# Designing a nanobody against a STAS domain protein

The target is a STAS domain-containing protein from the bacterial family Desulfovibrionaceae.

Target sequence: MRLSCPIDAADTASHGYTQIMSRIAITNRHGVLWARSDGPLGNPAALGLETAVLEAATIGRYAVSVLDLTQTPSIDSSGVGALVRLQTALATKGRRLILANPCPAVADELRLRDLHAFFQIAYDLHPDMDQEELLLASDL

Starting nanobody sequence: QLQLVESGGGLVQAGGSMRLSCAASGTTINYWIGWHRQAPGKQRELVAKILYTYTNYDDSVKGRFTISRDNTKNTVYLQMNSLKVEDTAVYYCAAKDVVEGGPTYWGQGTQVTVSS

Predicted starting complex, target first:
Amino acid sequence: MRLSCPIDAADTASHGYTQIMSRIAITNRHGVLWARSDGPLGNPAALGLETAVLEAATIGRYAVSVLDLTQTPSIDSSGVGALVRLQTALATKGRRLILANPCPAVADELRLRDLHAFFQIAYDLHPDMDQEELLLASDL
Amino acid sequence: QLQLVESGGGLVQAGGSMRLSCAASGTTINYWIGWHRQAPGKQRELVAKILYTYTNYDDSVKGRFTISRDNTKNTVYLQMNSLKVEDTAVYYCAAKDVVEGGPTYWGQGTQVTVSS
Repeated sequence: MRLSCPIDAADTASHGYTQIMSRIAITNRHGVLWARSDGPLGNPAALGLETAVLEAATIGRYAVSVLDLTQTPSIDSSGVGALVRLQTALATKGRRLILANPCPAVADELRLRDLHAFFQIAYDLHPDMDQEELLLASDL
Repeated sequence: QLQLVESGGGLVQAGGSMRLSCAASGTTINYWIGWHRQAPGKQRELVAKILYTYTNYDDSVKGRFTISRDNTKNTVYLQMNSLKVEDTAVYYCAAKDVVEGGPTYWGQGTQVTVSS
């Protein structure tokens, strides 16, 4: 049984996101693509998120994409695979992926797979923050 | 169970070069795969590893060692240049599945000896 984080119902602020699928909300701010992953990150949702983010980043030609994990209580092997493939696909085009706000359960799954330094992970990121604040918090 | 077989070790003079190979019994596409080394009386430590196109090197070998892979042969290579006596160690191939998780698989090791 995998650990899971509690999801704070009061933490449903949109932060300018638009829901595009049942578990995916997206926006762009400051030239950065922002995607929020809602609920446990595993298939089929994981594949949907991977596809949606890669397509949006390609169409909009964003150099940086942020995957907001604030509403992601857990991740399994299919979710990990999707994130690795997404980062790898973006990197072939010189683009970066930032994983934002992973809860302890999600961060631990990445650490157990020796992926905690493979990904760029940042905390306290959301699209409502101003550009200077974003640069400082994400080392962009 | 993934099996790893190292080859290419041996004796080389300081300043010389050597290439190690690690042949895997199956695909390692979703694995951190690479090399650790253990000198006498020291702990085994990471030398270099690769996942897809991402590489990670110990600071002591950066600029001198290059890890690469041949996807058609399930083989990973470590090109070691400008070898130093302190590079003397048993070199182990290691692989860890990053998607499914589980244990790290280890080869039996190959001795690299650098003489002054």

The site on the target combines a helical face, including S77, G81, V84 and T88, with a stretch running from helical L112 and R113 into a loop that carries D114, L115, A117 and F118. Numbering is sequential along each chain and follows no antibody scheme.

At the start, the binder's W32 in CDR1 and its L51 and Y54 in CDR2 gather around target F118, while CDR3 reaches target S77 and R113. None of these binders has been made or tested, so all structures and outcomes are predictions. Each round makes replacements in the parent, the best design so far.

## Round 1

Problem: How does the L51Q variant compare with the parent?

Solution: It is predicted to bind far more weakly, and the parent stays. Binder L51 rests against target F118, whereas the glutamine variant cannot be placed reliably. A polar amide is probably a poor partner for that aromatic ring.

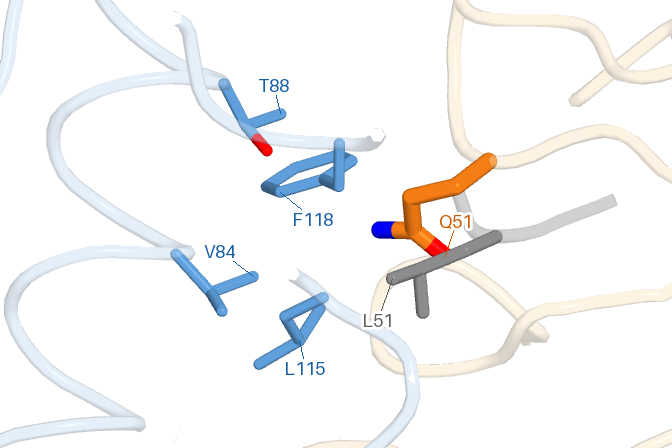
L51Q, with the old side chain gray, the new one orange, and target V84, T88, L115 and F118 blue. Here and below, any dashes link polar atoms that lie close in one sampled model; the description keeps to bonds found in a majority of the models.

## Round 2

Problem: Does Y52W improve binding?

Solution: No, predicted binding is much worse, so the replacement is dropped. Y52 in CDR2 lies against V84 and T88 on the target helix. With tryptophan, no dependable complex emerges, perhaps because the larger ring does not fit there.

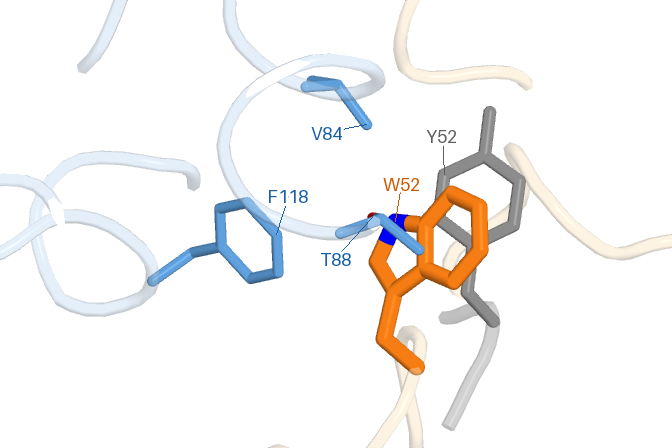
Y52W beside target V84, T88 and F118.

## Round 3

Problem: Briefly, what does W32Y+L51G+Y52H do to binding?

Solution: It greatly impairs predicted binding, and the parent stays. Binder W32 hydrogen-bonds to the target's D114 backbone and joins L51 against target F118, while Y52 covers the helix. The variant has no trustworthy placement. Shrinking all three side chains plausibly removes too much nonpolar surface, though their effects cannot be separated.

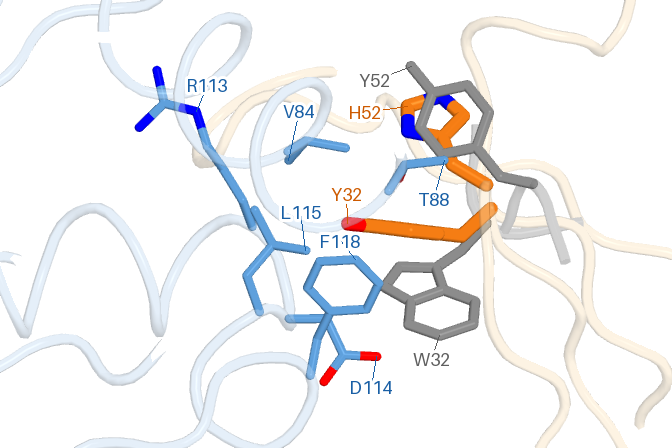
W32Y and Y52H overlaid on the parent's pose, with target V84, T88, D114 and F118.

## Round 4

Problem: How does T28I+V98A+G101P bind compared with the parent?

Solution: It is predicted to bind more tightly and becomes the parent. In CDR3, G101 only grazes target R113, but P101 sits against both L112 and R113. V98 has a backbone hydrogen bond to target R113 and leans on L115, while A98 merely brushes these and V80. Position 28 in CDR1 makes no lasting contact either way.

Binder W32 also gains a hydrogen bond to the target's R113 backbone and packing against D114 and L115. Proline may stiffen the loop while alanine leaves room for W32, but no single replacement can take the credit.

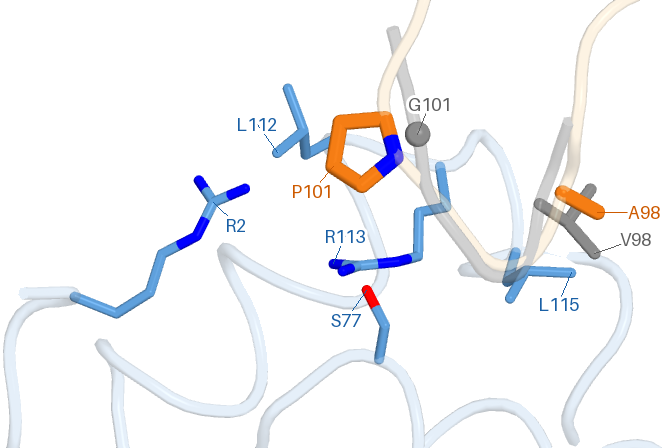
V98A and G101P near target S77, L112, R113 and L115.

## Round 5

Problem: Does N30D+N56E improve binding?

Solution: Yes, in the prediction, and both replacements carry forward. Position 30 in CDR1 has no stable contact before or after. In CDR2, N56 has none either, while E56 lightly touches target A117, and binder Y54 gains a hydrogen bond to the A117 backbone. The added negative charge might suit a site bearing arginines, but no new salt bridge supports that idea.

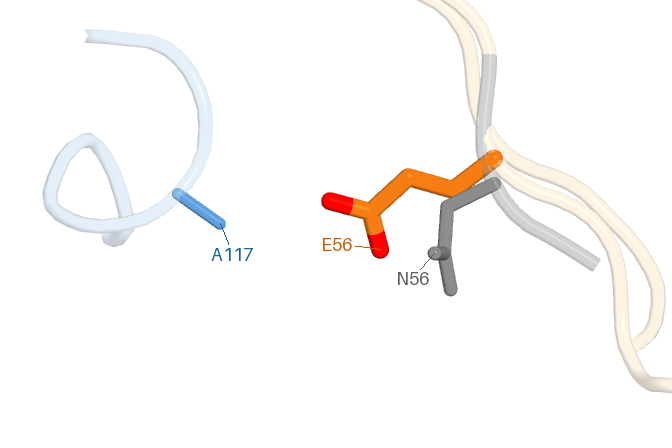
N56E beside target A117.

## Round 6

Problem: In short, how does W32F+L51E+Y54H affect binding?

Solution: It severely impairs modelled binding and is discarded. All three original residues touch target F118, with W32 and Y54 also hydrogen-bonding to the target backbone. The variant finds no convincing position. Phenylalanine lacks tryptophan's hydrogen-bond donor, glutamate brings charge to a nonpolar patch, and histidine is shorter than tyrosine, so any of them could contribute.

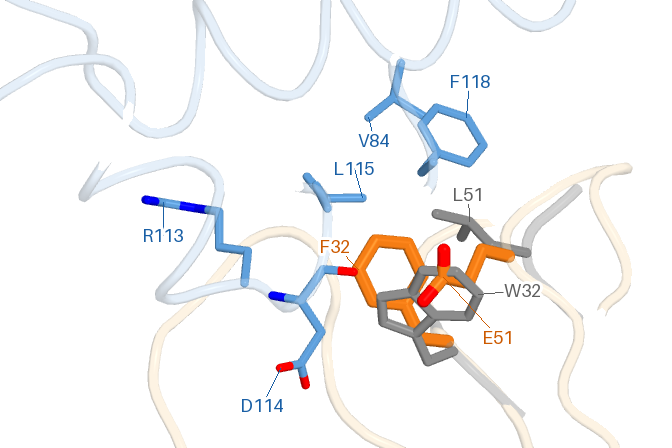
W32F and L51E overlaid on the parent's pose, with target R113, D114, L115 and F118.

## Round 7

Problem: How does the I29F+K96R+V99L variant compare with the parent?

Solution: It is expected to bind more weakly, so the parent stays. Position 29 in CDR1 remains without a stable contact, and R96 in CDR3 preserves the lysine's salt bridge to target D114. L99 keeps the backbone hydrogen bonds to target S77 and R113 and the contact with G81, but stops packing against S77. That loss may matter, even though binder K49 gains a salt bridge to target D114.

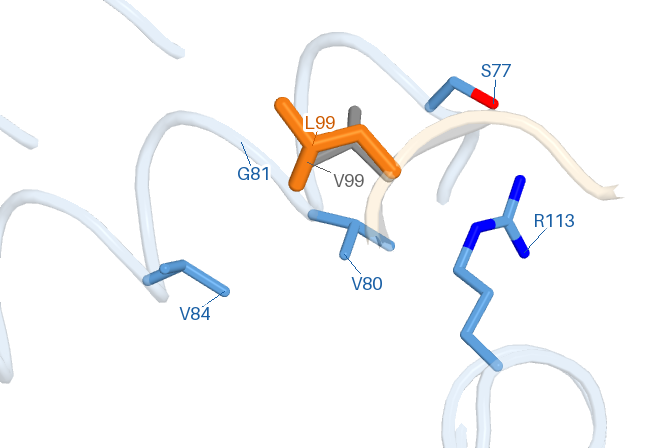
V99L among target S77, V80, G81, V84 and R113.

## Round 8

Problem: Does L51V+Y52I improve binding?

Solution: No, it makes predicted binding worse and is not kept. V51 still meets target F118, and I52 adds F118 to the tyrosine's contacts with V84 and T88. However, binder W32 loses its packing on F118, and Y54 trades its hydrogen bond to target A117 for packing. The salt bridge to target D114 passes from binder K96 to K49. The two branched side chains may unsettle their neighbours around F118.

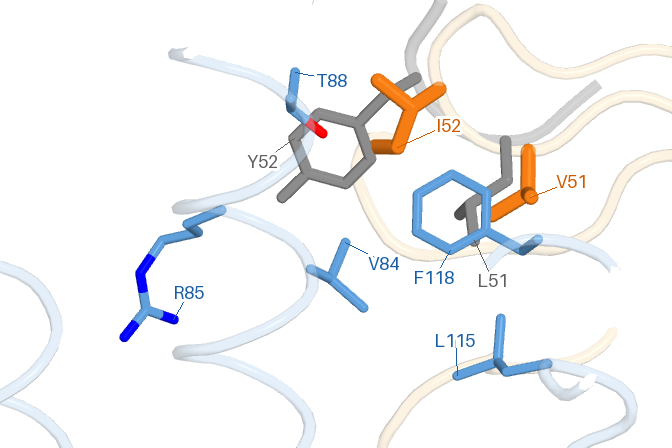
L51V and Y52I near target V84, T88, L115 and F118.

## Round 9

Problem: Briefly, what does V99S do to binding?

Solution: It has essentially no predicted effect, and the parent keeps valine. Serine gives up the packing against target S77 and G81 but retains the backbone hydrogen bonds to S77 and R113. This suggests that the main chain does much of the work at this CDR3 position.

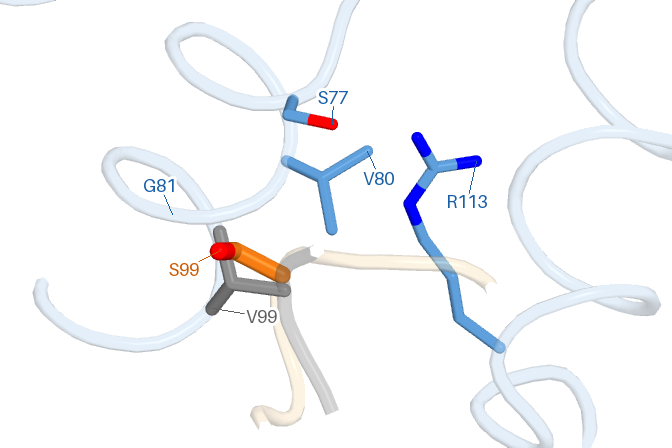
V99S among target S77, V80, G81 and R113.

## Round 10

Problem: How does Y54F+V99D bind compared with the parent?

Solution: Its computed binding is far weaker, and the parent stays. The variant has no reliable arrangement on the target. Phenylalanine lacks the hydroxyl with which Y54 presumably bonds to the target's A117 backbone, and aspartate puts a charge where V99 nestles against target S77 and G81. Either could be responsible.

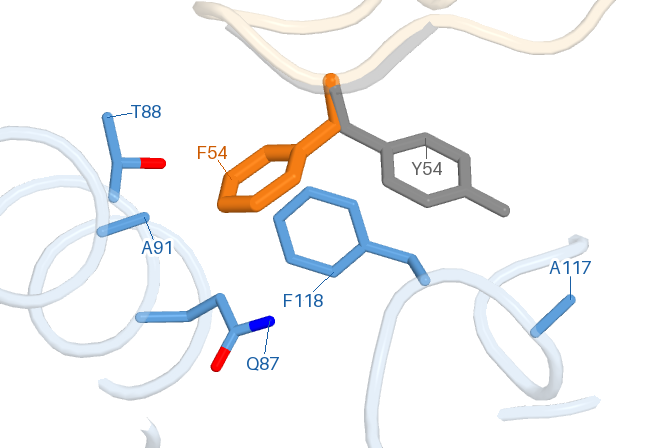
Y54F overlaid on the parent's pose, with target Q87, T88, A91, A117 and F118.

## Round 11

Problem: Does Y52N improve binding?

Solution: Yes, predicted binding improves, making this the new parent. Where tyrosine lies across target V84 and T88, asparagine touches T88 and hydrogen-bonds to it. A small amide seems well matched to threonine, which offers a hydroxyl. The gain comes even though binder Y54 exchanges its hydrogen bond to target A117 for packing, and binder P101 no longer rests on target L112.

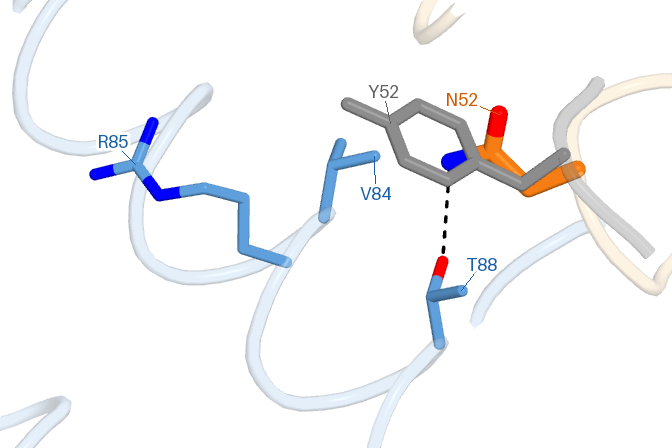
Y52N beside target V84, R85 and T88.

## Round 12

Problem: In short, how does L51F+A98E affect binding?

Solution: It sharply impairs predicted binding and is dropped. In the parent, L51 meets target F118 and A98 skims target V80, R113 and L115. The variant's placement is uncertain. Phenylalanine may be too bulky beside F118, or glutamate too large and polar beside V80 and L115.

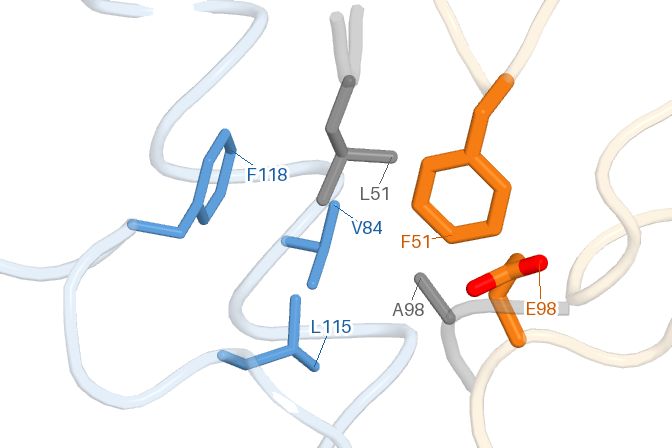
L51F and A98E near target V84, L115 and F118.

## Round 13

Problem: How does the Y54L variant compare with the parent?

Solution: It is predicted to bind much more weakly, so tyrosine stays. Y54 spans target A117 and F118, while leucine reaches only F118. Binder W32 also loses its hold on F118, although binder T53 gains packing against target A91. The tyrosine probably both covers the target loop and supports the cluster around it.

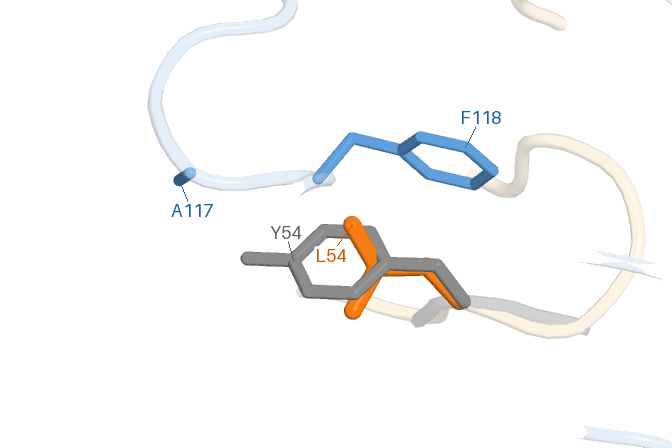
Y54L beside target A117 and F118.

## Round 14

Problem: Does L51D improve binding?

Solution: No, modelled binding is far worse, and the parent stays. Leucine's contact with target F118 gives way to a complex too uncertain to interpret. As with glutamine, burying a polar group against this ring is likely costly.

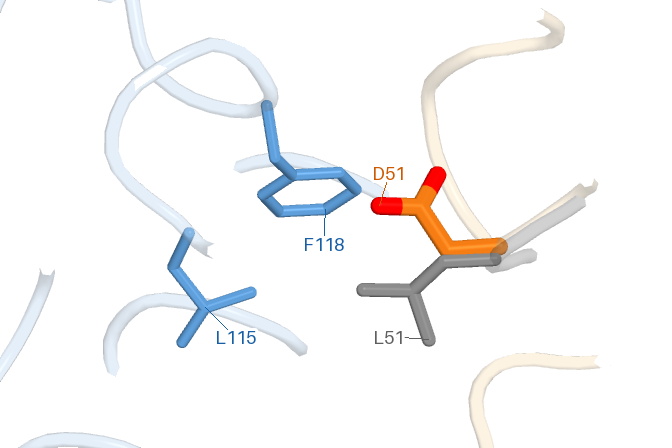
L51D overlaid on the parent's pose, with target L115 and F118.

## Round 15

Problem: Briefly, what does I28T+D30N+T53D do to binding?

Solution: It strongly impairs predicted binding and is discarded. Two replacements restore starting residues in CDR1, where I28 has no lasting contact and D30 now grazes target V84 and R85. T53 in CDR2 only brushes target T88, A91 and T92. The variant cannot be positioned with confidence, and these faint contacts do not explain so large a loss.

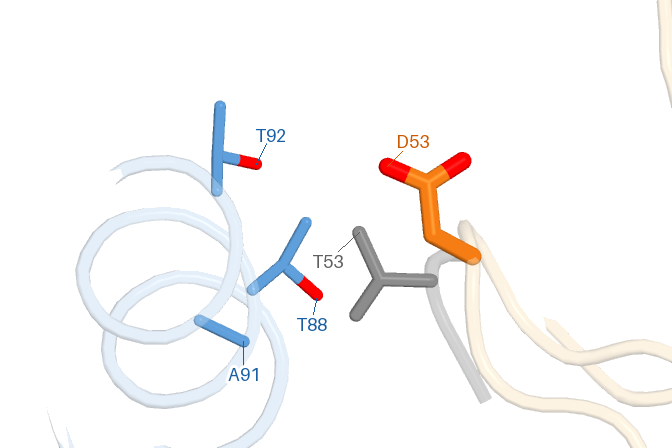
T53D overlaid on the parent's pose, with target T88, A91 and T92.

## Round 16

Problem: How does T53N+Y54L+A98K bind compared with the parent?

Solution: It is expected to bind far more weakly, and the parent stays. T53 and A98 touch the target only lightly, while Y54 covers target A117 and F118. No credible complex emerges for the variant. Y54L is damaging alone and may be enough to explain this, leaving the other two effects unknown.

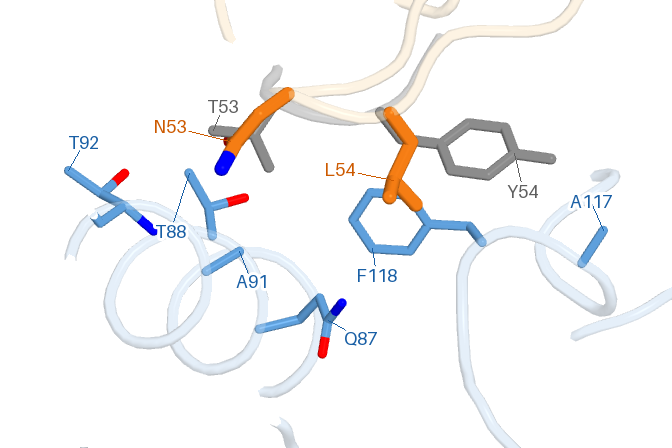
T53N and Y54L overlaid on the parent's pose, with target T88, A91, T92, A117 and F118.

## What this target wants from a binder

The best design comes from round 11 and carries T28I+N30D+Y52N+N56E+V98A+G101P. It is predicted to bind far better than the start, with a confidently modelled interface.

Final sequence: QLQLVESGGGLVQAGGSMRLSCAASGTIIDYWIGWHRQAPGKQRELVAKILNTYTEYDDSVKGRFTISRDNTKNTVYLQMNSLKVEDTAVYYCAAKDAVEPGPTYWGQGTQVTVSS

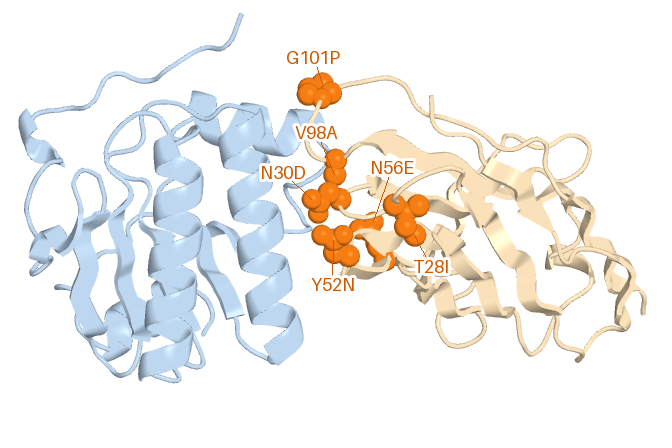
The final complex, with the target pale blue, the binder pale orange, and side chains that differ from the start as orange spheres.

The predictions favor surrounding target F118 with binder W32, L51 and Y54. That means a tryptophan that also hydrogen-bonds to the target's R113 backbone, a medium-sized aliphatic side chain, and a tyrosine that also covers target A117. At binder position 52, they favor a small asparagine that hydrogen-bonds to target T88.

In CDR3, binder position 99 supplies backbone hydrogen bonds to target S77 and R113, with valine and serine faring about equally. Binder E100 hydrogen-bonds to target S77, and P101 rests on target R113. That proline is favored as a set with A98 and I28, just as acidic D30 and E56 are favored as a pair.

The predictions argue most directly against polar or charged residues at binder position 51, tryptophan at 52 and leucine at 54. Smaller rings at 32 and charges at 98 or 99 also look risky, although those appear only alongside other replacements.